Designing a nanobody against the FAD assembly factor SdhE

The target was SdhE from Rhodobacterales, a small protein that helps attach the flavin cofactor to succinate dehydrogenase. The binder was a nanobody of 122 residues. Both chains are numbered sequentially, without an antibody numbering scheme.

Target sequence, possibly one domain of the protein: MSGIPYDQLKETPGAHAGETPEHRVKRLAMRSMRRGIKEMDIILTRYADDHLEDMSADELDLYEALLGENDQDLYQWVSGQQDAPEALSELISRIANHMQSR

Starting nanobody: QVQLQESGGGLVQAGGSLRLSCAASGTIVSRNNMGWYRQAPGKEREFVATIKISGKTNYADSVKGRFTISRDNAKNTVYLQMNSLKPEDTAVYYCAVLSGFGSRDVLAPKYWGQGTQVTVSS

Predicted complex (target, then binder):
Amino acid sequence: MSGIPYDQLKETPGAHAGETPEHRVKRLAMRSMRRGIKEMDIILTRYADDHLEDMSADELDLYEALLGENDQDLYQWVSGQQDAPEALSELISRIANHMQSR
Amino acid sequence: QVQLQESGGGLVQAGGSLRLSCAASGTIVSRNNMGWYRQAPGKEREFVATIKISGKTNYADSVKGRFTISRDNAKNTVYLQMNSLKPEDTAVYYCAVLSGFGSRDVLAPKYWGQGTQVTVSS
């Protein structure tokens, strides 16, 4: 039961009820490349291209939570200017390492 | 605690078939990427097959067309059907739970089973 009705935008939470893992990956890939800061576009697109299809359901939940953060915070965490929240710390480290290795 | 129990290994003649099973507890097979790996004596553990939560599969070139990974979500079990076996397939086979947060370009094994021996005689 998804709860309340939602609009038809693919970013609407209710539109995700019954979503296949394949559709979820495509949706999160799109969100990764549509950031408000160009640097975050590049960083998250590259990480998603290499890793998103390989995430477990719990890892996709965590990645989706990360995508819900604002881009200035994300950039500060990935660049090491600020410490990431504990729940996102490992994932942010993985993204930062991926950015530097490529 | 996650536990993976492999079974179904044994001695088989070249050209024969075996089906390996991996019963999981403490984790849900359908929510994880699962894989099979193998290790021959004196060699490093190598990738054999994966099944992703989407159901998509991937295989090492050396087994493609002969091996099939599958799962039964109701039994919380992953299988490896091994056909047209060759002496080169002789190894201990390991089931693994995989993470997408591993090193670049590779799914990273997170939890391992105990392994089951497969011996293919010529």

The site was mostly helical and rich in acidic residues. It ran from target Tyr47 to Leu62, with Met55 and Ser56 in a loop, and also took in Pro21, Glu22, Val25, Leu91, Arg94 and His98. The nanobody met it with all three of its binding loops, CDR1, CDR2 and CDR3. Every structure and binding effect described here was computed, and none was measured.

Step 1. R104S+L107G shortened two CDR3 side chains. Arg104 had only grazed target His51, while Leu107 had rested against target Asp54. Benchmarked against the starting design, the variant ranked lower for predicted binding. It could not be placed on the target with confidence. Losing the leucine's packing may have mattered, but the two mutations were not separated.

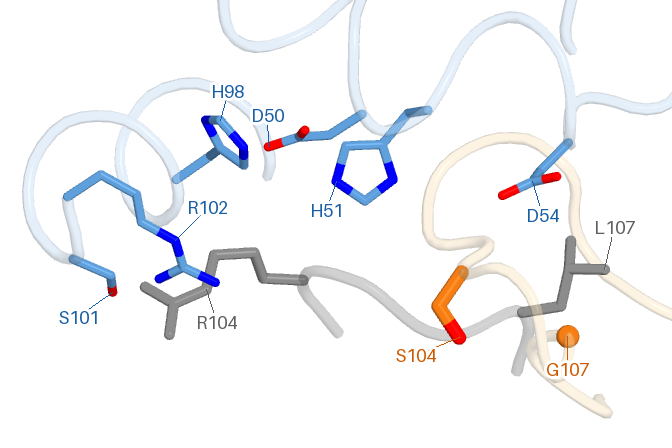
R104S+L107G overlaid on the earlier pose near target Asp50, His51 and Asp54, with old side chains gray, new ones orange and target residues blue. Here and below, any dashes link polar atoms that lie close in one sampled model; the description keeps to bonds found in a majority of the models.

Step 2. R104S+A108G, again on the starting design, paired the same loss of arginine with a change at Ala108, a CDR3 residue with no steady target contact. The predicted effect was unfavorable for binding, and no reliable pose emerged. Both variants so far had removed a positive charge facing an acidic surface, a plausible cost, though each had also added a flexible glycine.

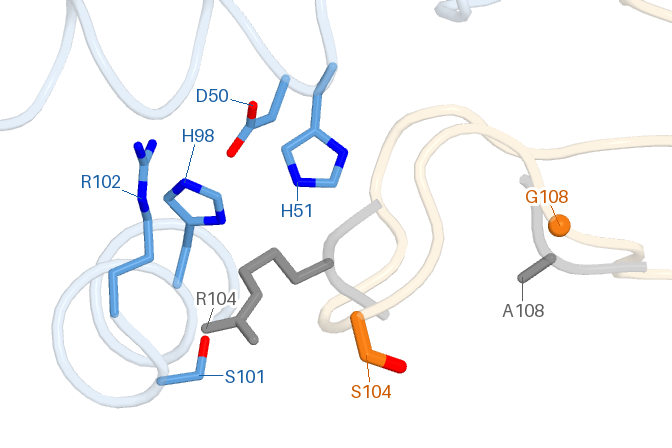
R104S+A108G, with target Asp50, His51 and His98.

Step 3. N32V+I53V changed Asn32 in CDR1, which had brushed target Ser56, and Ile53 in CDR2, which had packed against target Pro21 and Ser56. The thing to know about this pair is that it was predicted to weaken the interaction. The binding geometry became uncertain. Valine is one carbon shorter than isoleucine and may have filled that spot less well, or the loss of Asn32 may have unsettled CDR1.

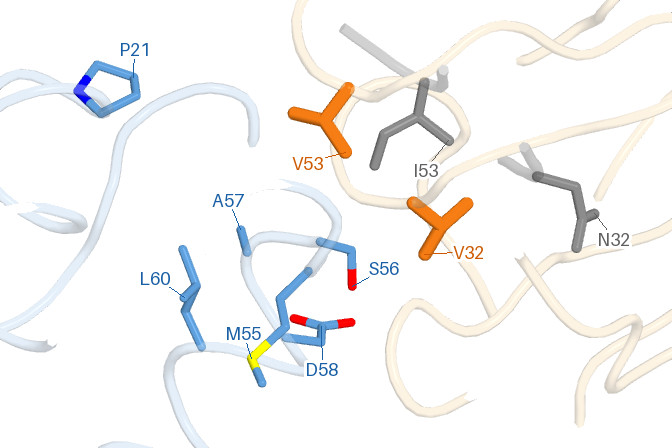
N32V+I53V, with target Pro21, Ser56 and Ala57.

Step 4. L107M replaced the CDR3 leucine lying against target Asp54. Compared with the starting design, the variant ranked far higher for predicted binding, and it became the best design so far. Met107 still packed on Asp54, while binder Arg104 gained packing and a salt bridge with target Asp50. As the only mutation, L107M earned the credit. Its flexible, unbranched side chain probably let the loop settle more comfortably against the target.

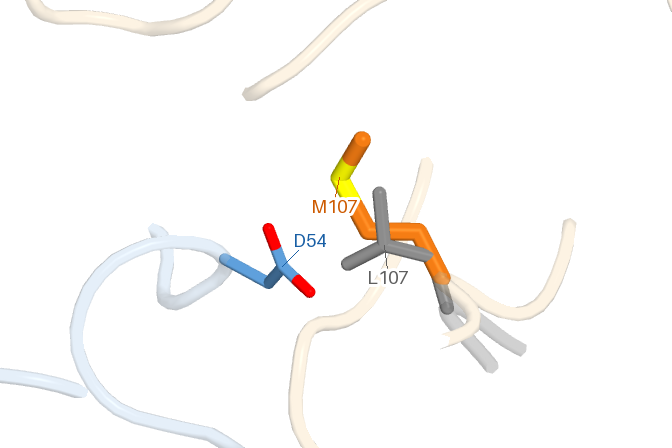
L107M, with target Asp54.

Step 5. N33L+M107Y changed two residues that met target Asp54. Asn33 in CDR1 had hydrogen-bonded to its backbone, and Met107 had packed against it. The computed effect on binding was unfavorable, so L107M stayed in place. Leu33 packed on Asp54 but could not make the hydrogen bond, and Tyr107 hardly reached it. Binder Gly100 lost backbone bonds to target His51 and Asp54, and binder Phe101 traded its bond to target Arg94 for one to Tyr47. A new salt bridge from binder Lys52 to target Glu53 apparently did not compensate.

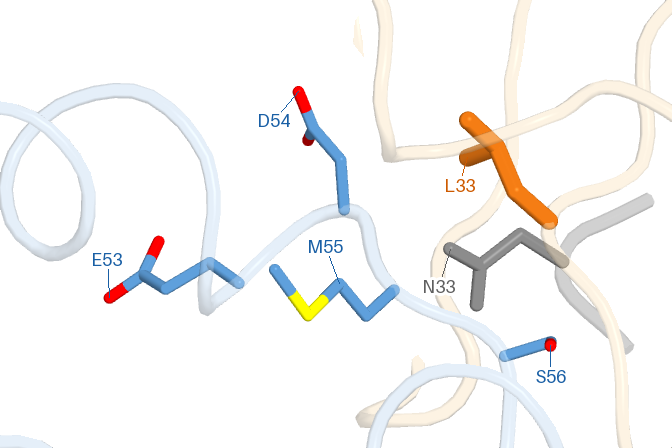
N33L, with target Glu53, Asp54 and Met55.

Step 6. K52H+G100R altered Lys52 in CDR2, which had formed a salt bridge with target Asp54, and Gly100 in CDR3, whose backbone had bonded to target His51, Asp54 and Glu59. The pair was predicted to weaken the interaction greatly, and the model found no dependable pose. Histidine is shorter than lysine and mostly uncharged, so it would be a poor partner for aspartate. Arginine may also have been too large for a position so close to the target.

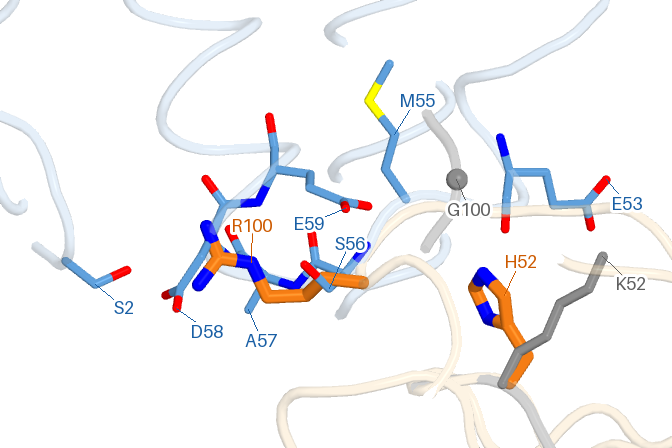
K52H+G100R overlaid on the earlier pose, with target Glu53, Met55 and Glu59.

Step 7. S103Y+D105S lay in CDR3. Ser103 had lightly touched target His51, and Asp105 had shared a backbone hydrogen bond with target Asp50, despite their like charges. Benchmarked against the best design so far, the variant ranked lower for predicted binding. Tyr103 only skimmed target Asn97, Ser105 only skimmed His51, and binder Arg104 lost its packing and salt bridge with Asp50. Any relief from charge repulsion seems to have been outweighed by the lost contacts.

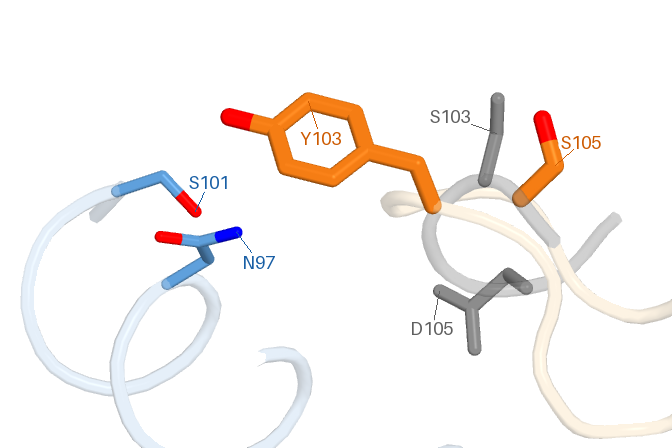
S103Y+D105S, with the old binder laid onto the new pose beside target Asn97 and Ser101.

Step 8. G102T gave a side chain to a CDR3 glycine that had made only glancing contact with target His51. The predicted effect was strongly unfavorable for binding, with no trustworthy pose. Glycine allows backbone angles that a branched residue such as threonine resists, so the loop, with its neighboring residues as they then stood, may have been unable to accommodate it.

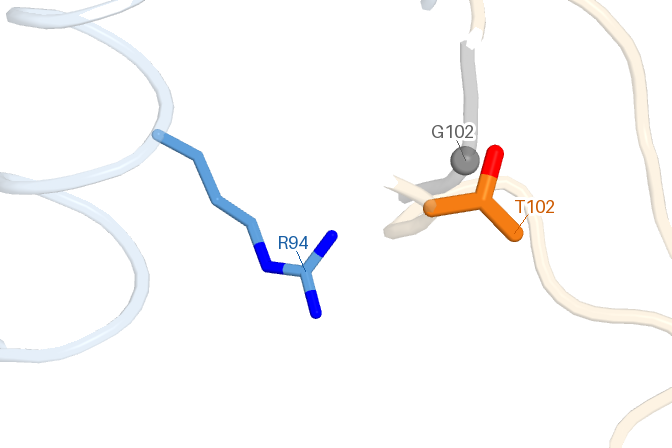
G102T, with target Arg94.

Step 9. R31N+G100D changed Gly100, with its backbone bonds to the target, and Arg31 in CDR1. The arginine had formed salt bridges with target Asp58 and Asp61, and had met Ala57 through packing and a backbone bond. The thing to know here is that the interaction was expected to weaken sharply. No pose was convincing. The likely reason was electrostatic, since a positive charge left and a negative one arrived beside an acidic surface.

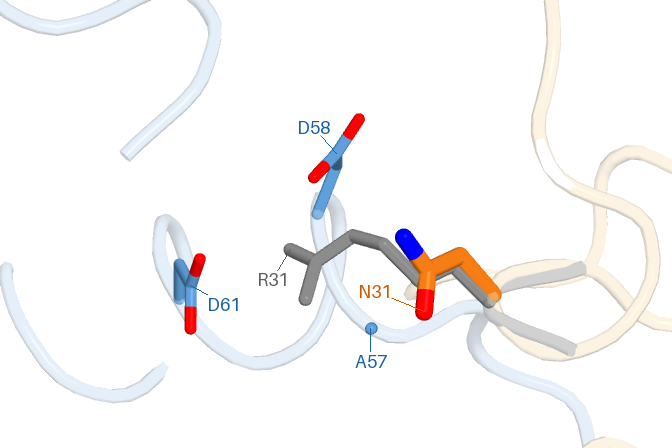
R31N overlaid on the earlier pose, with target Ala57, Asp58 and Asp61.

Step 10. G100N+G102T replaced both glycines flanking Phe101 in CDR3. Gly100 had bonded through its backbone to target His51, Asp54 and Glu59, and Gly102 had grazed His51. Against the best design so far, the variant ranked higher for predicted binding, and both mutations were carried forward with L107M. Asn100 hydrogen-bonded to His51, packed on His51, Asp54 and Met55, and kept the backbone bond to Glu59. The backbone of Thr102 bonded to target Arg94. Binder Asp105 gained hydrogen bonds to target His51 and His98, while binder Arg104 let go of Asp50. Since G102T alone had fared badly, Asn100 probably reshaped the loop in a way that suited threonine. G100N was never tested alone.

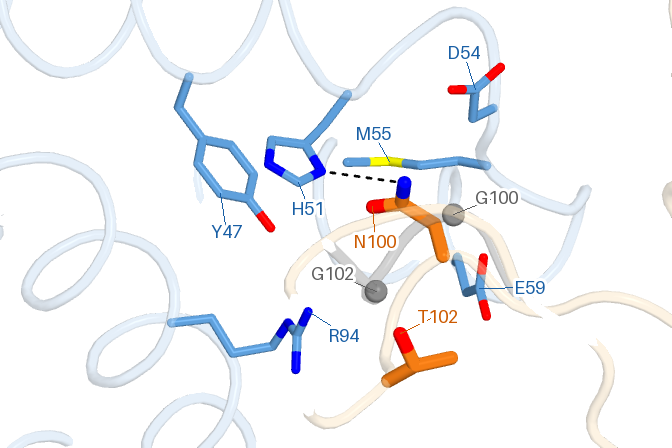
G100N+G102T, with target His51, Asp54, Met55, Glu59 and Arg94.

Step 11. N100L+F101M changed the new asparagine, bonded to target His51 and Glu59, and Phe101, which had packed against target Glu59, Leu91 and Arg94. The modelled effect on binding was highly unfavorable. Leu100 still packed on His51 and Asp54 but lost both of those hydrogen bonds, and Met101 lost the ring's packing. Both residues bonded to Arg94 through their backbones, while binder Thr102 no longer did. This suggested that hydrophobic bulk could not stand in for an amide and an aromatic ring together.

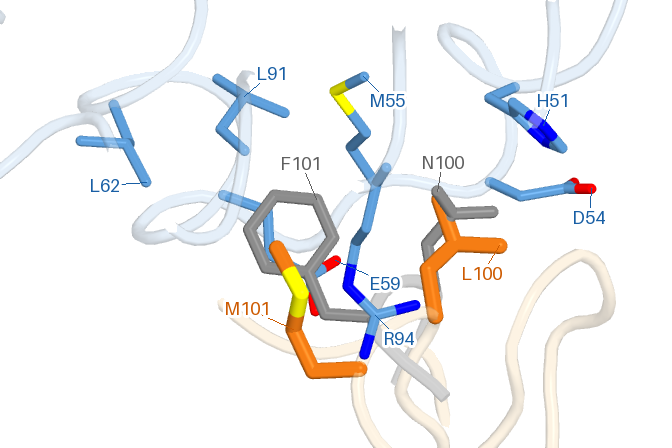
N100L+F101M, with target His51, Glu59, Leu91 and Arg94.

Step 12. T102G+M107G removed two CDR3 side chains. Thr102 had made a backbone bond to target Arg94, and Met107 had lain against target Asp54. The pair was predicted to weaken the interaction severely, and the nanobody had no well-defined placement. Two glycines may have loosened the loop, besides giving up the methionine's packing.

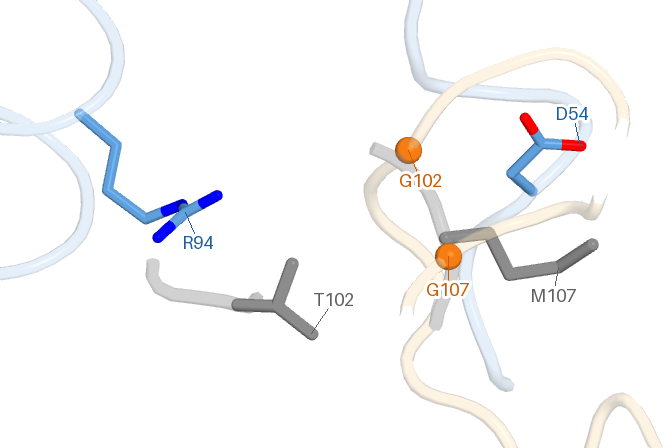
T102G+M107G overlaid on the earlier pose, with target Asp54 and Arg94.

Step 13. F101Y+T102L enlarged two CDR3 neighbors, the phenylalanine seated against target Glu59, Leu91 and Arg94 and the threonine bonded to Arg94. Benchmarked against the best design so far, the variant ranked far lower for predicted binding. Its pose was unresolved. The tyrosine hydroxyl may have lacked room or a partner in this partly nonpolar spot, although Leu102 could also have been responsible.

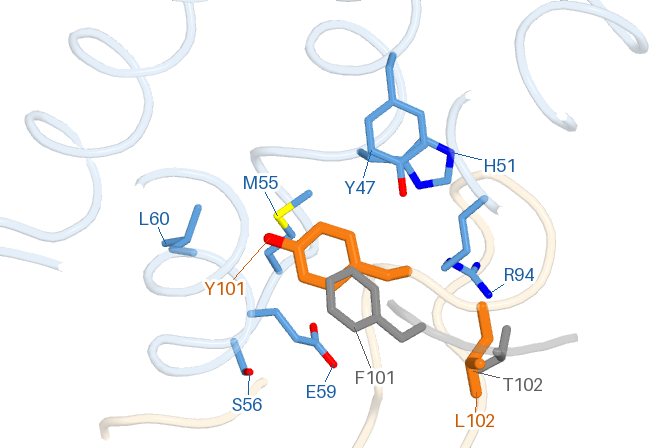
F101Y+T102L overlaid on the earlier pose, with target Met55, Glu59 and Arg94.

Step 14. I53L+M107S changed Ile53 in CDR2, packed against target Pro21 and Ser56, and Met107 in CDR3, packed against target Asp54. The computed effect was very unfavorable for binding, and no credible pose was found. Leucine matches isoleucine in size but branches differently, and serine has little of methionine's reach. Either could have spoiled the fit.

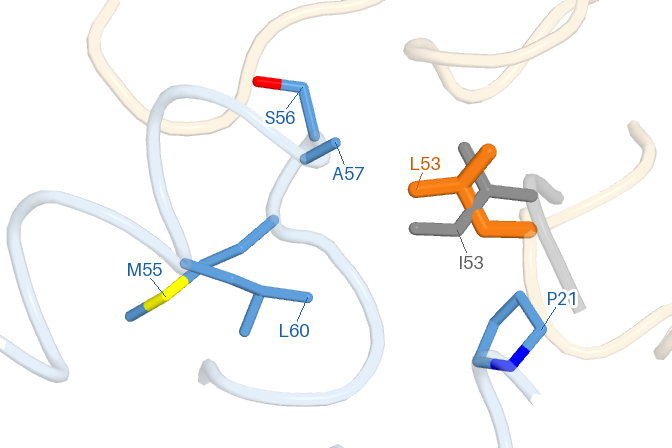
I53L, with target Pro21, Ser56 and Ala57.

Step 15. N33R+D105Y put large side chains at two hydrogen-bonding positions. Asn33 in CDR1 had bonded to the backbone of target Asp54, and Asp105 in CDR3 to target His51 and His98. The thing to know about this pair is that it was expected to weaken the interaction greatly. The complex could not be modelled confidently. Even near an acidic surface, arginine may fit poorly where a short amide reached the backbone, and tyrosine may have crowded the histidines.

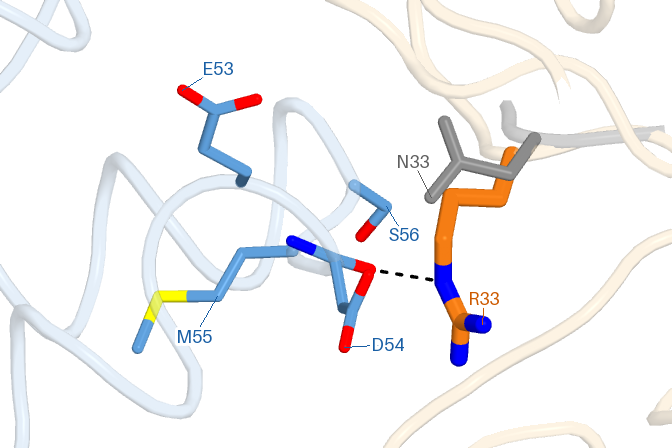
N33R, with target Glu53, Asp54 and Met55.

Step 16. N100S+F101Y returned to the middle of CDR3, where Asn100 had lain against target His51, Asp54 and Met55, and Phe101 against target Glu59, Leu91 and Arg94. Set beside the best design so far, the variant ranked far lower for predicted binding, without a reliable pose. Serine was probably too short to reproduce the asparagine's contacts. Both variants carrying Tyr101 had now lost heavily, which cast suspicion on the hydroxyl without isolating it.

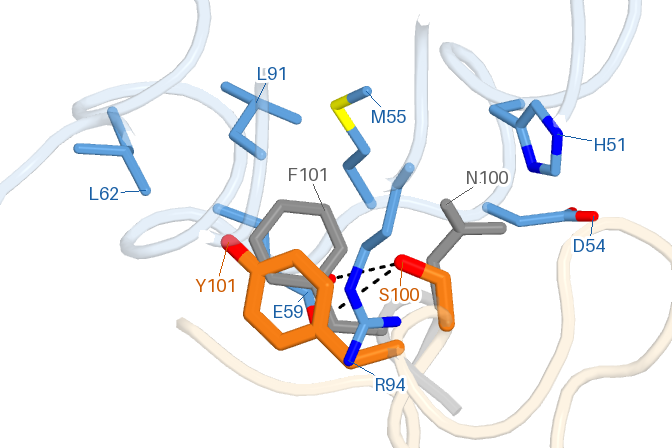
N100S+F101Y, with target His51, Met55, Leu91 and Arg94.

Step 17. I28E+S54T changed Ile28 in CDR1, which had no lasting target contact, and Ser54 in CDR2, which had just reached target Pro21 and Glu22. The predicted effect was favorable for binding, and both mutations were kept. Thr54 packed against Pro21 and Glu22, plausibly through its extra methyl group. Glu28 made no steady contact either, so the contacts did not reveal what, if anything, it contributed.

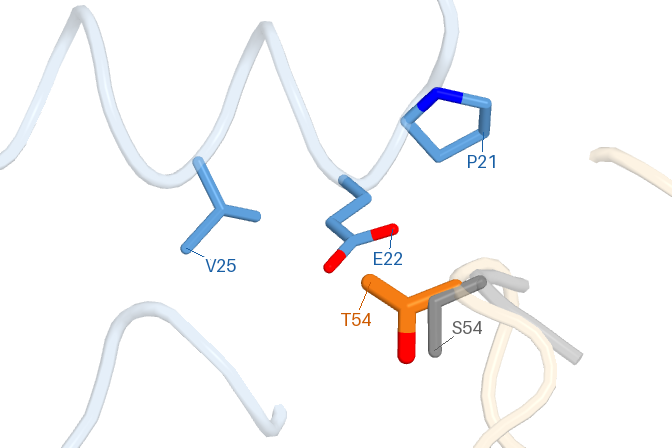
S54T, with target Pro21, Glu22 and Val25.

The design from step 17 was the best overall. It carried I28E+S54T+G100N+G102T+L107M, ranked far above the start for predicted binding, and had a confidently modelled interface.

Final nanobody: QVQLQESGGGLVQAGGSLRLSCAASGTEVSRNNMGWYRQAPGKEREFVATIKITGKTNYADSVKGRFTISRDNAKNTVYLQMNSLKPEDTAVYYCAVLSNFTSRDVMAPKYWGQGTQVTVSS

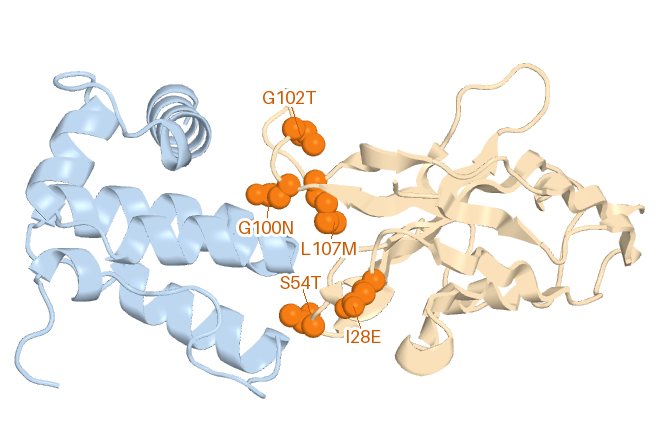
The whole final complex, with the target pale blue, the binder pale orange and the side chains that differ from the start as orange spheres.

For this target, the predictions favored positive charges placed against the acidic stretch: binder Arg31 at target Asp58 and Asp61, binder Lys52 at target Asp54, and binder Lys56 at target Glu53. They favored short polar side chains for hydrogen bonding, with binder Asn33 at the Asp54 backbone, Ser99 at Glu59, and Asn100 and Asp105 at His51. Binder Thr102, bonded through its backbone to target Arg94, did well only alongside Asn100.

For packing, they favored an aromatic ring at binder position 101 against target Glu59, Leu62, Leu91 and Arg94, a flexible methionine at 107 against target Asp54, and branched Ile53 and Thr54 beside target Pro21. They disfavored variants that removed the binder's positive charges, put a charge at 100, added a hydroxyl at 101, enlarged 33, or swapped Met107 for a tiny or aromatic residue. Those warnings came from paired mutations, so they applied more firmly to the combinations than to any single change.